# Editing a Minibinder against Methionyl-tRNA Formyltransferase

The target was methionyl-tRNA formyltransferase.

Target sequence: MILVFCGTPRFAVPSLEHIVRAGHDVRLVVTQPDRPKGRGMGLAFSPVKDAALALNLPVTQPEKIKNNEEFRAQLSAIAPDAIIVVGYGRIIPQWMIDLPPLGNINVHASLLPKYRGAAPIQWAIAMGEAVTGVTTMKIDAGLDTGDMLLQAEMPIAPEDTSESLAPRLAELGAELLVETLARLEGGVIAAVPQNHAEHTLAPILKKEDGQIDFHRSAQEILNRLRGFTPWPGAFTQFRGKGFFIHQARAVAATLEPGELRIEGENLLVGAGHNTALELLEIQLEGKKRMPARDFINGYRPNSADKLGRLSS

Starting binder sequence: MKVLAALATEKADFYIIKEDDGEILVGFSDKEDNIFEYPLENADDFFDFINRSMFKDDEQLEKFKKAVEKAR

Structure prediction before any mutation:
Amino acid sequence: MILVFCGTPRFAVPSLEHIVRAGHDVRLVVTQPDRPKGRGMGLAFSPVKDAALALNLPVTQPEKIKNNEEFRAQLSAIAPDAIIVVGYGRIIPQWMIDLPPLGNINVHASLLPKYRGAAPIQWAIAMGEAVTGVTTMKIDAGLDTGDMLLQAEMPIAPEDTSESLAPRLAELGAELLVETLARLEGGVIAAVPQNHAEHTLAPILKKEDGQIDFHRSAQEILNRLRGFTPWPGAFTQFRGKGFFIHQARAVAATLEPGELRIEGENLLVGAGHNTALELLEIQLEGKKRMPARDFINGYRPNSADKLGRLSS
Amino acid sequence: MKVLAALATEKADFYIIKEDDGEILVGFSDKEDNIFEYPLENADDFFDFINRSMFKDDEQLEKFKKAVEKAR
């Protein structure tokens, strides 16, 4: 098929590579403009731009696409059979949705209708899912609401983070995309509406999502730590100042939610449902990361201290 | 496009840029090269979006905040 590929981050690269390897005619790669990276003011290519150049594909990098007549004319002249959109980072305007006869095809890193939105990998881990996956779908005017084409499942291991899981989902999504395009080309697939009543959300992550709720179980807190590392992280307050938890583990202990306890060299905090955490590595606002032992020695927490916002 | 400021951290590459139409953006790319950008007039929303743990220390964060103020 004649394709236009839109993508920016590392997650999108396997999809580009696989559709080229499958013999599709990728006439144009669309990616976000070069951005500063590293020390100084030097610009870097996006991972999709690097991949496109290595594949000898034409690249365009419009600053804006919605009201861009030059870009619209460029895509219209190509007359693509489909447009592939993977992590491009721009809202696709209606004229672009309507342009190709097979639609705009997206690879979404969740089992839709679950986890619609910008952060599906992070939220699936944070919510404690045992299984996630990828969905290919047609883009419509809504946020990940379009009709589904294919799905593939992937287990979430207990030690997986968003960082470890993303490359595996990117590869699975690329494989699923190739199969989706083969079935679309053969006319042996139909897009199926999502069951919209069963949707869940994976909204763009905000700073406050990293605020720890100690009424959650220790495992729920750890799931959020894994899903939201490196950003927004997992944080709370100690004596009214920011307190980041970088490493912790579940332990058997009975403490009130947010209650601090020192047991030997170990720093414990109570969580919900009769669970607790041992804090291993922390960071106070304005300070460097430190082992819990150094925090104990330097700050001498006592039975009056609790983690969390000060009571009103 | 002009780069008005750039600051690399272990977790992200922060920048301030001026587009060809004159719009100034404050933004960063994460280690997966996802791009997050706000118009300069919405810089308060940008600082609500980011986490101070993305910076080595408060001095590094304040250096970037000063660059944002200078770009106004």
């Amino acid at each position: 098929m004649i394709l236009v590929f839109c993508g920016t981050p590392r997650f999108a690269v396997p999809s580009l590579e696989h559709i080229v390897r499958a013999g599709h005619d990728v006439r144009l790669v669309v990616t976000q403009p070069d951005r500063p990276k590293g020390r100084g003011m030097g610009l870097a290519f996006s991972p999709v731009k690097d991949a496109a150049l290595a594949l000898n594909l034409p690249v365009t990098q419009p600053e804006k696409i919605k009201n861009n007549e030059e870009f619209r004319a460029q895509l219209s002249a190509i007359a693509p059979d489909a447009i592939i959109v993977v992590g491009y980072g721009r809202i696709i305007p209606q004229w672009m949705i309507d342009l190709p006869p097979l639609g705009n095809i997206n690879v979404h890193a969740s089992l839709l209708p679950k986890y619609r939105g910008a952060a599906p990998i992070q939220w699936a881990i944070a919510m404690g899912e045992a299984v996630t996956g990828v969905t290919t779908m047609k883009i419509d005017a809504g946020l990940d609401t379009g009709d589904m084409l294919l799905q593939a499942e992937m287990p979430i291991a207990p030690e997986d983070t968003s960082e470890s899981l993303a490359p595996r989902l990117a590869e699975l999504g690329a494989e699923l995309l190739v199969e989706t395009l083969a079935r679309l080309e053969g006319g042996v697939i139909a897009a199926v509406p999502q069951n919209h009543a069963e949707h869940t959300l994976a909204p763009i992550l905000k700073k406050e999502d990293g605020q720890i709720d100690f009424h959650r179980s220790a495992q729920e807190i750890l799931n959020r730590l894994r899903g939201f590392t490196p950003w927004p992280g997992a944080f709370t307050q100690f004596r009214g100042k920011g307190f980041f938890i970088h490493q912790a583990r579940a332990v058997a202990a009975t403490l009130e939610p947010g209650e601090l306890r020192i047991e030997g060299e170990n720093l414990l905090v109570g969580a919900g449902h009769n669970t607790a955490l041992e804090l291993l590595e922390i960071q106070l606002e304005g300070k460097k990361r430190m082992p819990a032992r150094d925090f104990i020695n330097g700050y001498r927490p006592n039975s009056a201290d609790k983690l969390g916002r000060l009571s009103s | 496009m002009k780069v008005l400021a750039a600051l690399a951290t272990e977790k992200a590459d922060f920048y301030i840029i001026k587009e060809d139409d004159g719009e100034i953006l404050v933004g960063f790319s994460d280690k997966e090269d996802n791009i997050f950008e706000y118009p300069l007039e919405n810089a308060d929303d940008f600082f609500d979006f980011i986490n101070r743990s993305m910076f080595k220390d408060d001095e590094q964060l304040e250096k970037f905040k000063k660059a944002v103020e200078k770009a106004r």

The structures and binding effects described here, however plausible, were computed rather than measured.

## The first strand and the loops

Step 1 combined Val3Asn and Ala5Gly in the binder's first strand, and the mutant was predicted to bind less avidly than the starting design. Val3 had rested against target Pro36 and Met41. Asn3 stayed on the proline but traded the methionine packing for a backbone hydrogen bond, while Gly5 lost alanine's faint touch on that methionine. Reduced nonpolar contact or glycine's flexibility could have been responsible, and neither edit was kept.

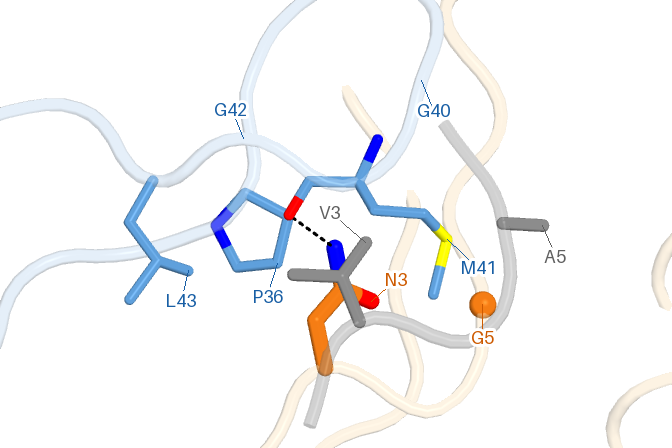
Val3Asn and Ala5Gly near target Pro36, Met41 and Leu43, with old side chains in gray, new ones in orange and target residues in blue. Each close-up shows one of several predicted models, with close polar atoms joined by dashes; some don't hold up in repeat predictions, and the text doesn't count them.

Step 2 set Met1Trp, Glu23Asp and Asn51Val against the starting design, and the predicted advantage lay heavily with the original. There, Met1 had lain against target Leu43, Glu23 had paired with target Lys64, and Asn51 had contacted target Trp231 and Phe244 while hydrogen-bonding to the backbone of Pro232. The variant could not be placed reliably on the target, so it was dropped without a structural explanation.

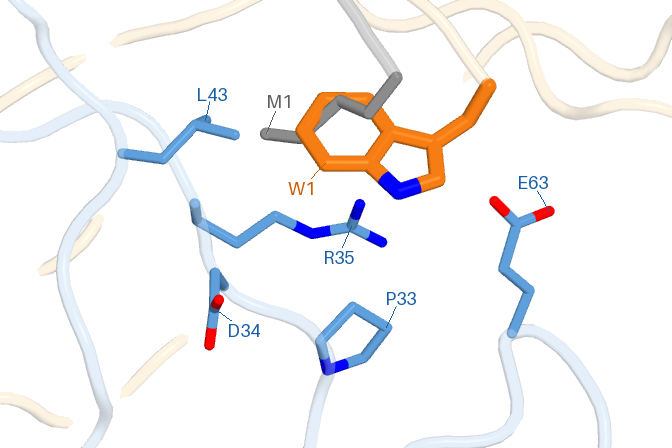
Met1Trp, shown with target Arg35, Leu43 and Glu63.

In step 3, a binder carrying Lys11Leu, Asp21Ser and Ile50Leu, all in loops, was expected to attach about as firmly as the starting design. Leu11 removed a positive charge near target Arg289, Ser21 gave up a salt bridge to target Lys64, and position 50 remained marginal to the interface. The electrostatic effects may have cancelled, or each may have been small. The edits were set aside.

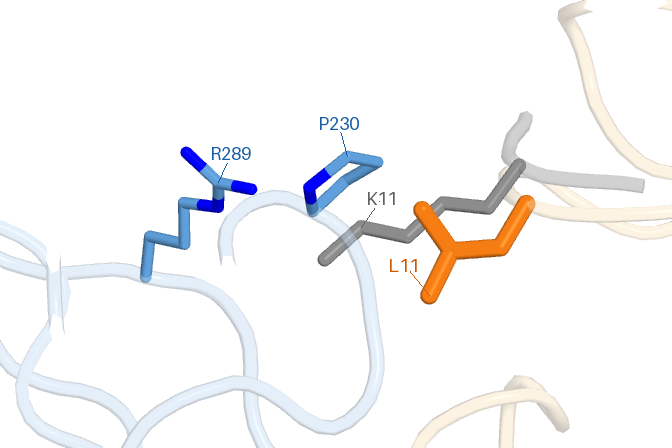
Lys11Leu, shown with target Pro230 and Arg289.

## The central strands and the first helix

In step 4, Asp13Asn appeared neutral for predicted binding and was not adopted. From the binder's second strand, both side chains leaned on target Lys37 and hydrogen-bonded to the backbone of Gly38. Asparagine has nearly the shape of aspartate without its charge, which suggested that the charge was dispensable here.

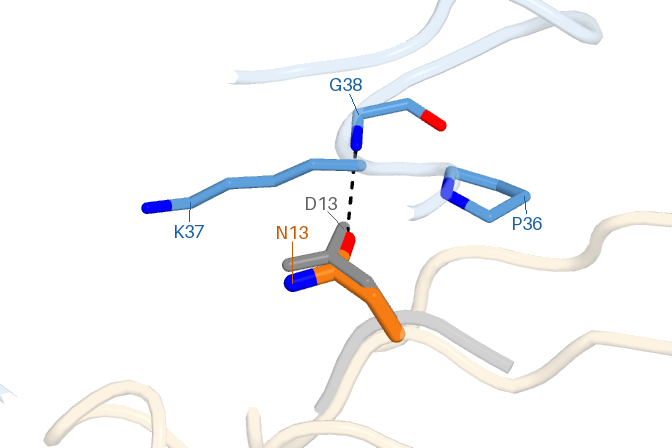
Asp13Asn beside target Pro36, Lys37 and Gly38.

Step 5 swapped in Asp13Asn together with Phe49Met and gave a stronger predicted binder than the starting design. Asn13 behaved as before. In the first helix, Phe49 had packed against target Ile204 and Trp231, whereas Met49 made a main-chain hydrogen bond with the backbone of target Lys207. Because Asp13Asn alone had been neutral, the gain probably came from methionine, whose flexible side chain may have let the backbones meet. Both edits entered the best design so far.

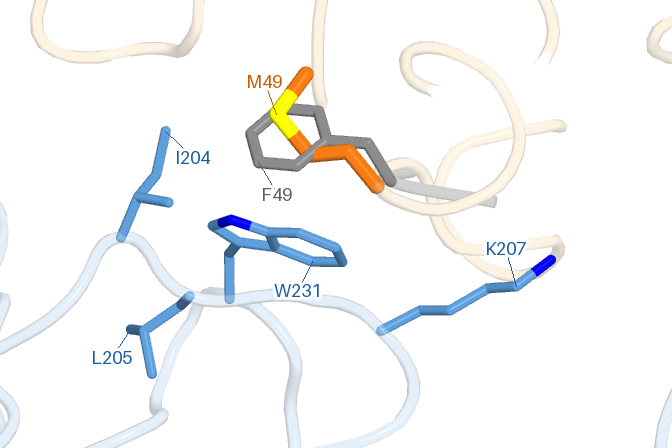
Phe49Met among target Ile204, Lys207 and Trp231.

Step 6 added Ser29Thr in the third strand, and predicted affinity went up. Serine had only grazed target Pro36, but threonine settled against target Arg35. That arginine also gained a hydrogen bond from binder Tyr15 and packing from binder Ile35, which now reached target Thr8 as well. Threonine's extra methyl group and its preference for strands may have organized this whole patch. The edit was carried forward.

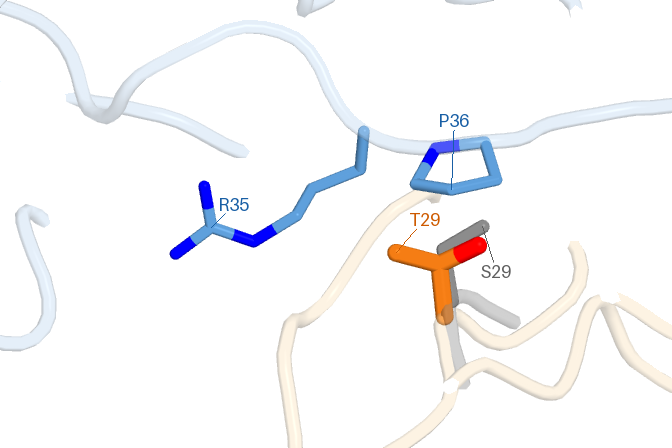
Ser29Thr beside target Arg35 and Pro36.

## The second strand and the loop after the first helix

The Ile17Val and Ser53Ile mutant of step 7 was predicted to bind far less avidly than the best design so far. Ile17, in the second strand, had covered target Arg35 and Pro36, but the shorter valine scarcely reached the arginine. In the loop, Ser53 had contacted target Phe244, whereas Ile53 turned to target Trp231, with which binder Met54 lost contact. Either site could have contributed, and both edits were discarded.

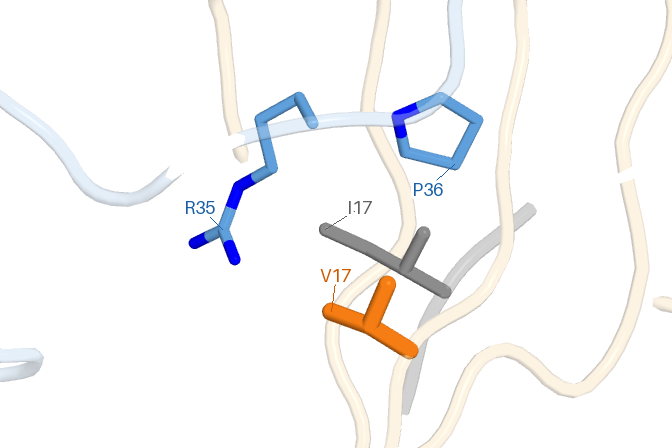
Ile17Val beside target Arg35 and Pro36.

Step 8 tested Ser53Ile alone, and the computed advantage went to the best design so far by a wide margin. Ile53 again lay on target Trp231 instead of Phe244, and binder Tyr15 and Thr29 lost their hold on target Arg35. In this background the bulkier residue seemed to shift the binder, with effects well beyond its own loop. It was not kept.

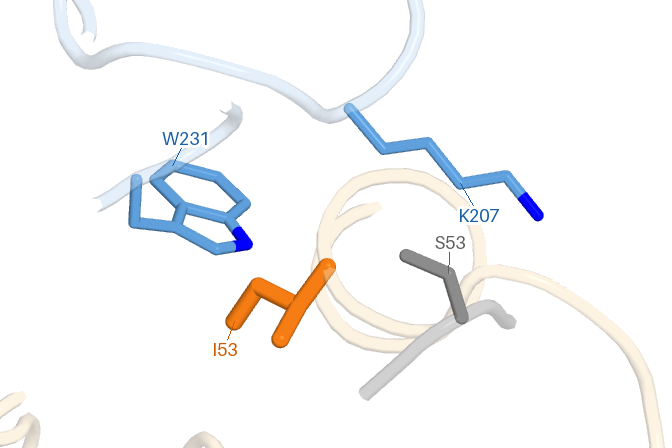
Ser53Ile with target Lys207 and Trp231, the old binder superimposed on the new pose.

With Arg52Gln, Ser53Ile and Gln60Glu in step 9, the binder was predicted to attach more firmly, and it became the best design so far. Gln52 packed against target Glu285 in place of arginine's salt bridge. Ile53 now lay against target Phe244 and His246, ring surfaces suited to a branched hydrocarbon, and binder Glu32 gained a salt bridge to target Arg10. Position 60, in the second helix, made no lasting contact before or after. The value of isoleucine thus depended on its companions. Releasing the Arg52 salt bridge may have let the loop settle differently, although no variant separated that edit from Gln60Glu.

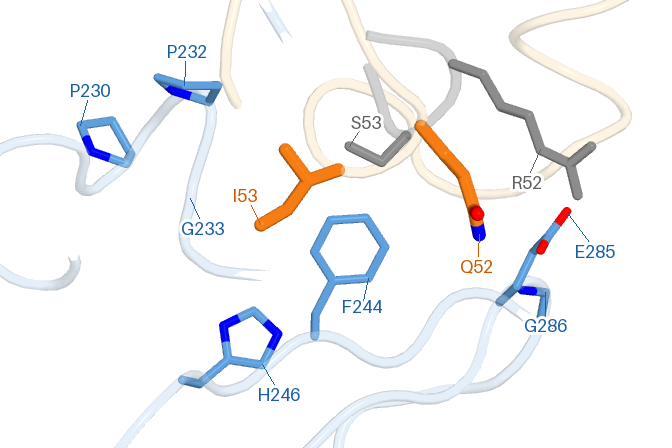
Ser53Ile and Arg52Gln near target Phe244, His246 and Glu285.

In step 10, Tyr15Trp in the second strand appeared to compromise predicted binding and was rejected. Tryptophan still covered target Arg35 and Pro36, but tyrosine's hydrogen bond to the arginine disappeared, and binder Asp20 lost contact with target Glu63. The larger ring seemed able to supply the packing but not the polar geometry.

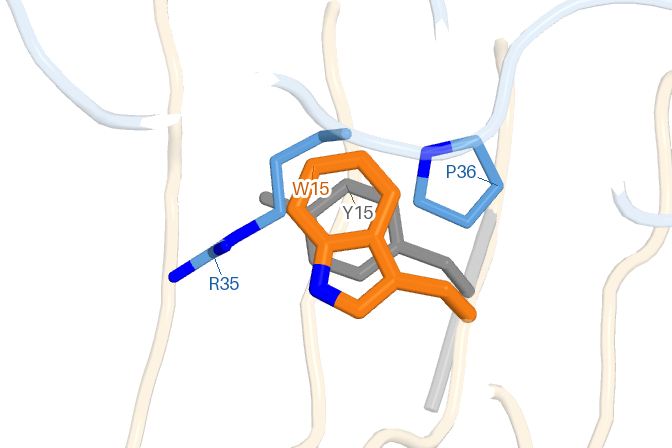
Tyr15Trp beside target Arg35 and Pro36.

## The fourth strand

Step 11 swapped in Asp33Glu, and the variant was modelled as binding much like the best design so far. Glutamate preserved the salt bridge to target Lys37 and the packing against Pro47. It also reached target Arg10, but binder Glu32 lost its own bridge to that residue, so the new pairing probably just replaced an old one. Asp33 was retained.

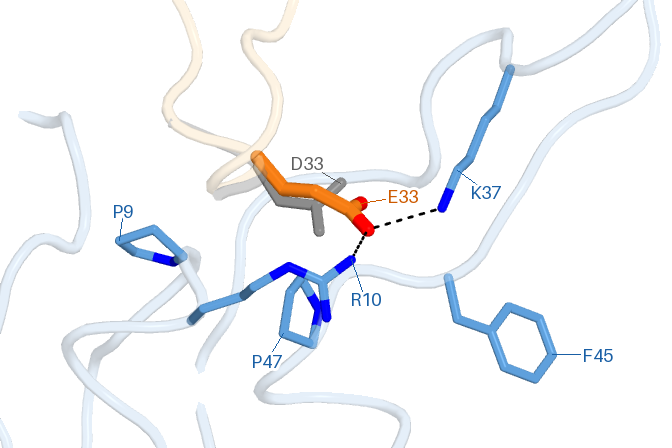
Asp33Glu among target Arg10, Lys37 and Pro47.

Step 12 introduced Phe36Glu, and predicted affinity fell sharply. The phenyl ring had rested on target Ile204, which glutamate hardly touched, and binder Asp48 lost its backbone hydrogen bond with target Lys207. A carboxylate is a poor partner for a hydrocarbon side chain, and removing the ring may also have loosened the binder's fold. Phe36 stayed.

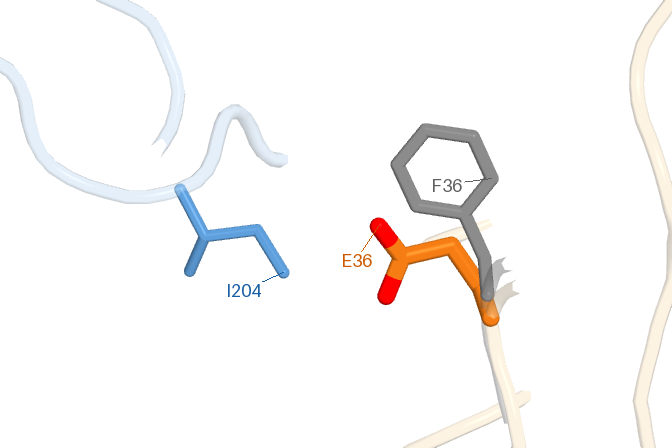
Phe36Glu beside target Ile204.

The Asp33Arg mutant of step 13 was expected to bind far less avidly than the best design so far. Arginine lay along target Arg35, Ser46 and Pro47 and hydrogen-bonded to the backbone of Ala44, but the salt bridge to target Lys37 was gone. Since glutamate had been tolerated, the likely fault was a positive charge facing an already basic surface. The edit was discarded.

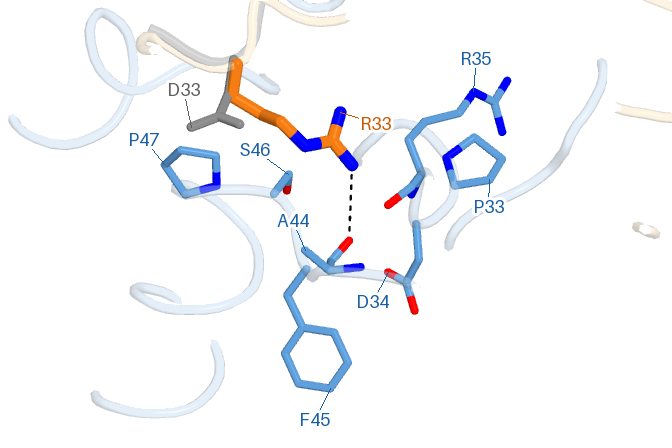
Asp33Arg among target Arg35, Ala44, Ser46 and Pro47.

Step 14 compared Ile35Ala with the best design so far, and the prediction strongly favored keeping isoleucine. Ile35 had spanned target Thr8, Gln32 and Arg35, none of which alanine steadily reached. The hydrogen bond from binder Tyr15 to the arginine also vanished. Polar residues offer carbon surfaces for packing, and a methyl group was apparently too small to use them.

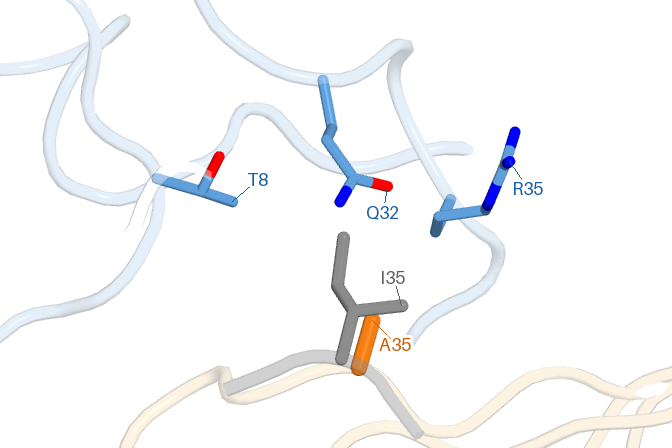
Ile35Ala with target Thr8, Gln32 and Arg35.

## Loop and strand contacts across the interface

In step 15, a binder carrying Met54Ile was predicted to attach much less firmly, so methionine was retained. From the loop after the first helix, Met54 had lain against target Trp231, while Ile54 found no stable partner. Binder Ile17 also came away from target Arg35 and Pro36. Although similar in size, isoleucine branches near the backbone and probably lacked methionine's reach and pliability.

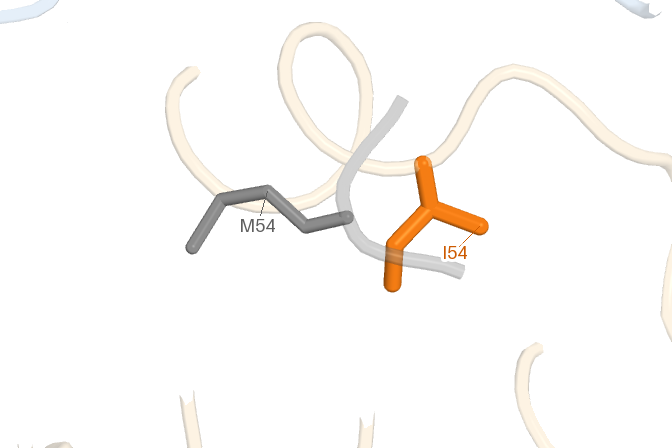
Met54Ile, with the old binder superimposed on the new pose.

In step 16, Tyr15Phe, Glu32Ile and Asn34Asp together appeared to compromise modelled binding severely. Phe15 still covered target Arg35 and Pro36 but had no hydroxyl for the hydrogen bond. Ile32, in a loop, lost both the salt bridge and the backbone hydrogen bond to target Arg10, and Asp34, in the fourth strand, only brushed target Pro9, where asparagine had packed. The damage could not be apportioned among the edits, and all were dropped.

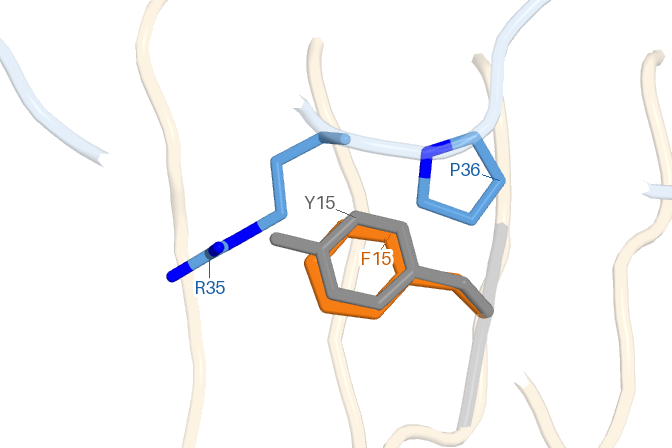
Tyr15Phe beside target Arg35 and Pro36.

Step 17 swapped in Glu23Lys on the third strand, leaving predicted binding about level with the best design so far. The salt bridge to target Lys64 disappeared, and Lys23 made no persistent contact. Binder Glu19 and Asp21 also paired with that target lysine, which may explain why the charge reversal was tolerated. The edit was not adopted.

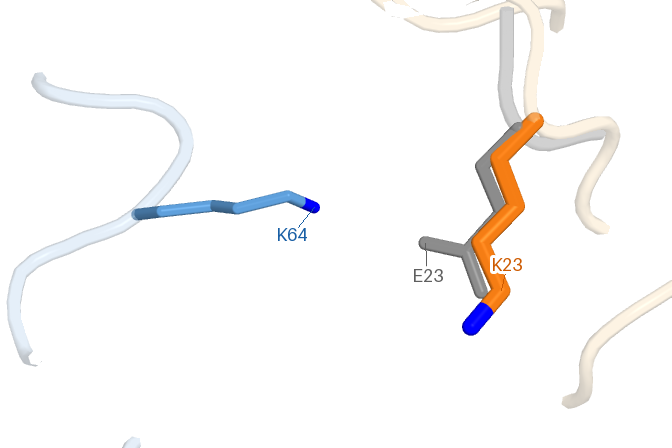
Glu23Lys, shown with target Lys64.

## The whole interface

The best design overall came from step 9 and carried Asp13Asn, Ser29Thr, Phe49Met, Arg52Gln, Ser53Ile and Gln60Glu. It was predicted to bind far better than the starting design, through a confidently modelled interface.

Final binder sequence: MKVLAALATEKANFYIIKEDDGEILVGFTDKEDNIFEYPLENADDFFDMINQIMFKDDEELEKFKKAVEKAR

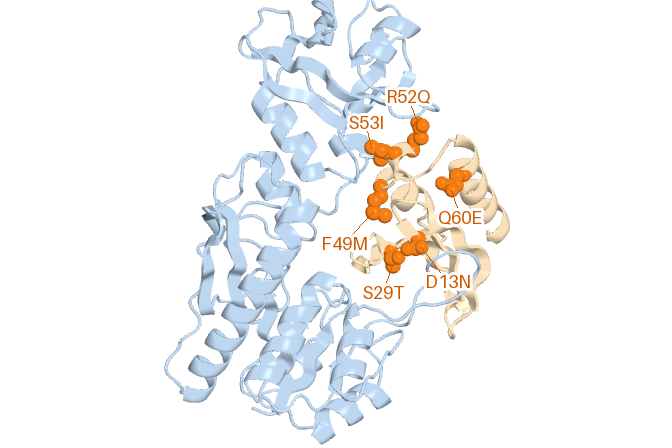
The final complex, with the target in pale blue, the binder in pale orange and side chains that differ from the start as orange spheres.

The predictions favored a binder that engaged two regions of the target. Around target Arg35 and Pro36, they favored close packing from the binder's strands: a hydrogen-bonding tyrosine at 15, threonine at 29 and a bulky isoleucine at 35. Binder Ile17 and Glu32 also made contacts on this side but were never edited alone. Position 33, facing target Lys37, accepted either acidic residue, and position 13 accepted aspartate or asparagine.

Around target Ile204, Trp231 and Phe244, the predictions favored nonpolar binder side chains of particular shapes: phenylalanine at 36, flexible methionines at 49 and 54, and isoleucine at 53, which helped only alongside Gln52 and Glu60. Individual salt bridges to target Lys64 seemed dispensable. The changes to avoid, on these predictions, were a positive charge at 33, an acid at 36, a small side chain at 35, a larger ring at 15 and branching near the backbone at 54.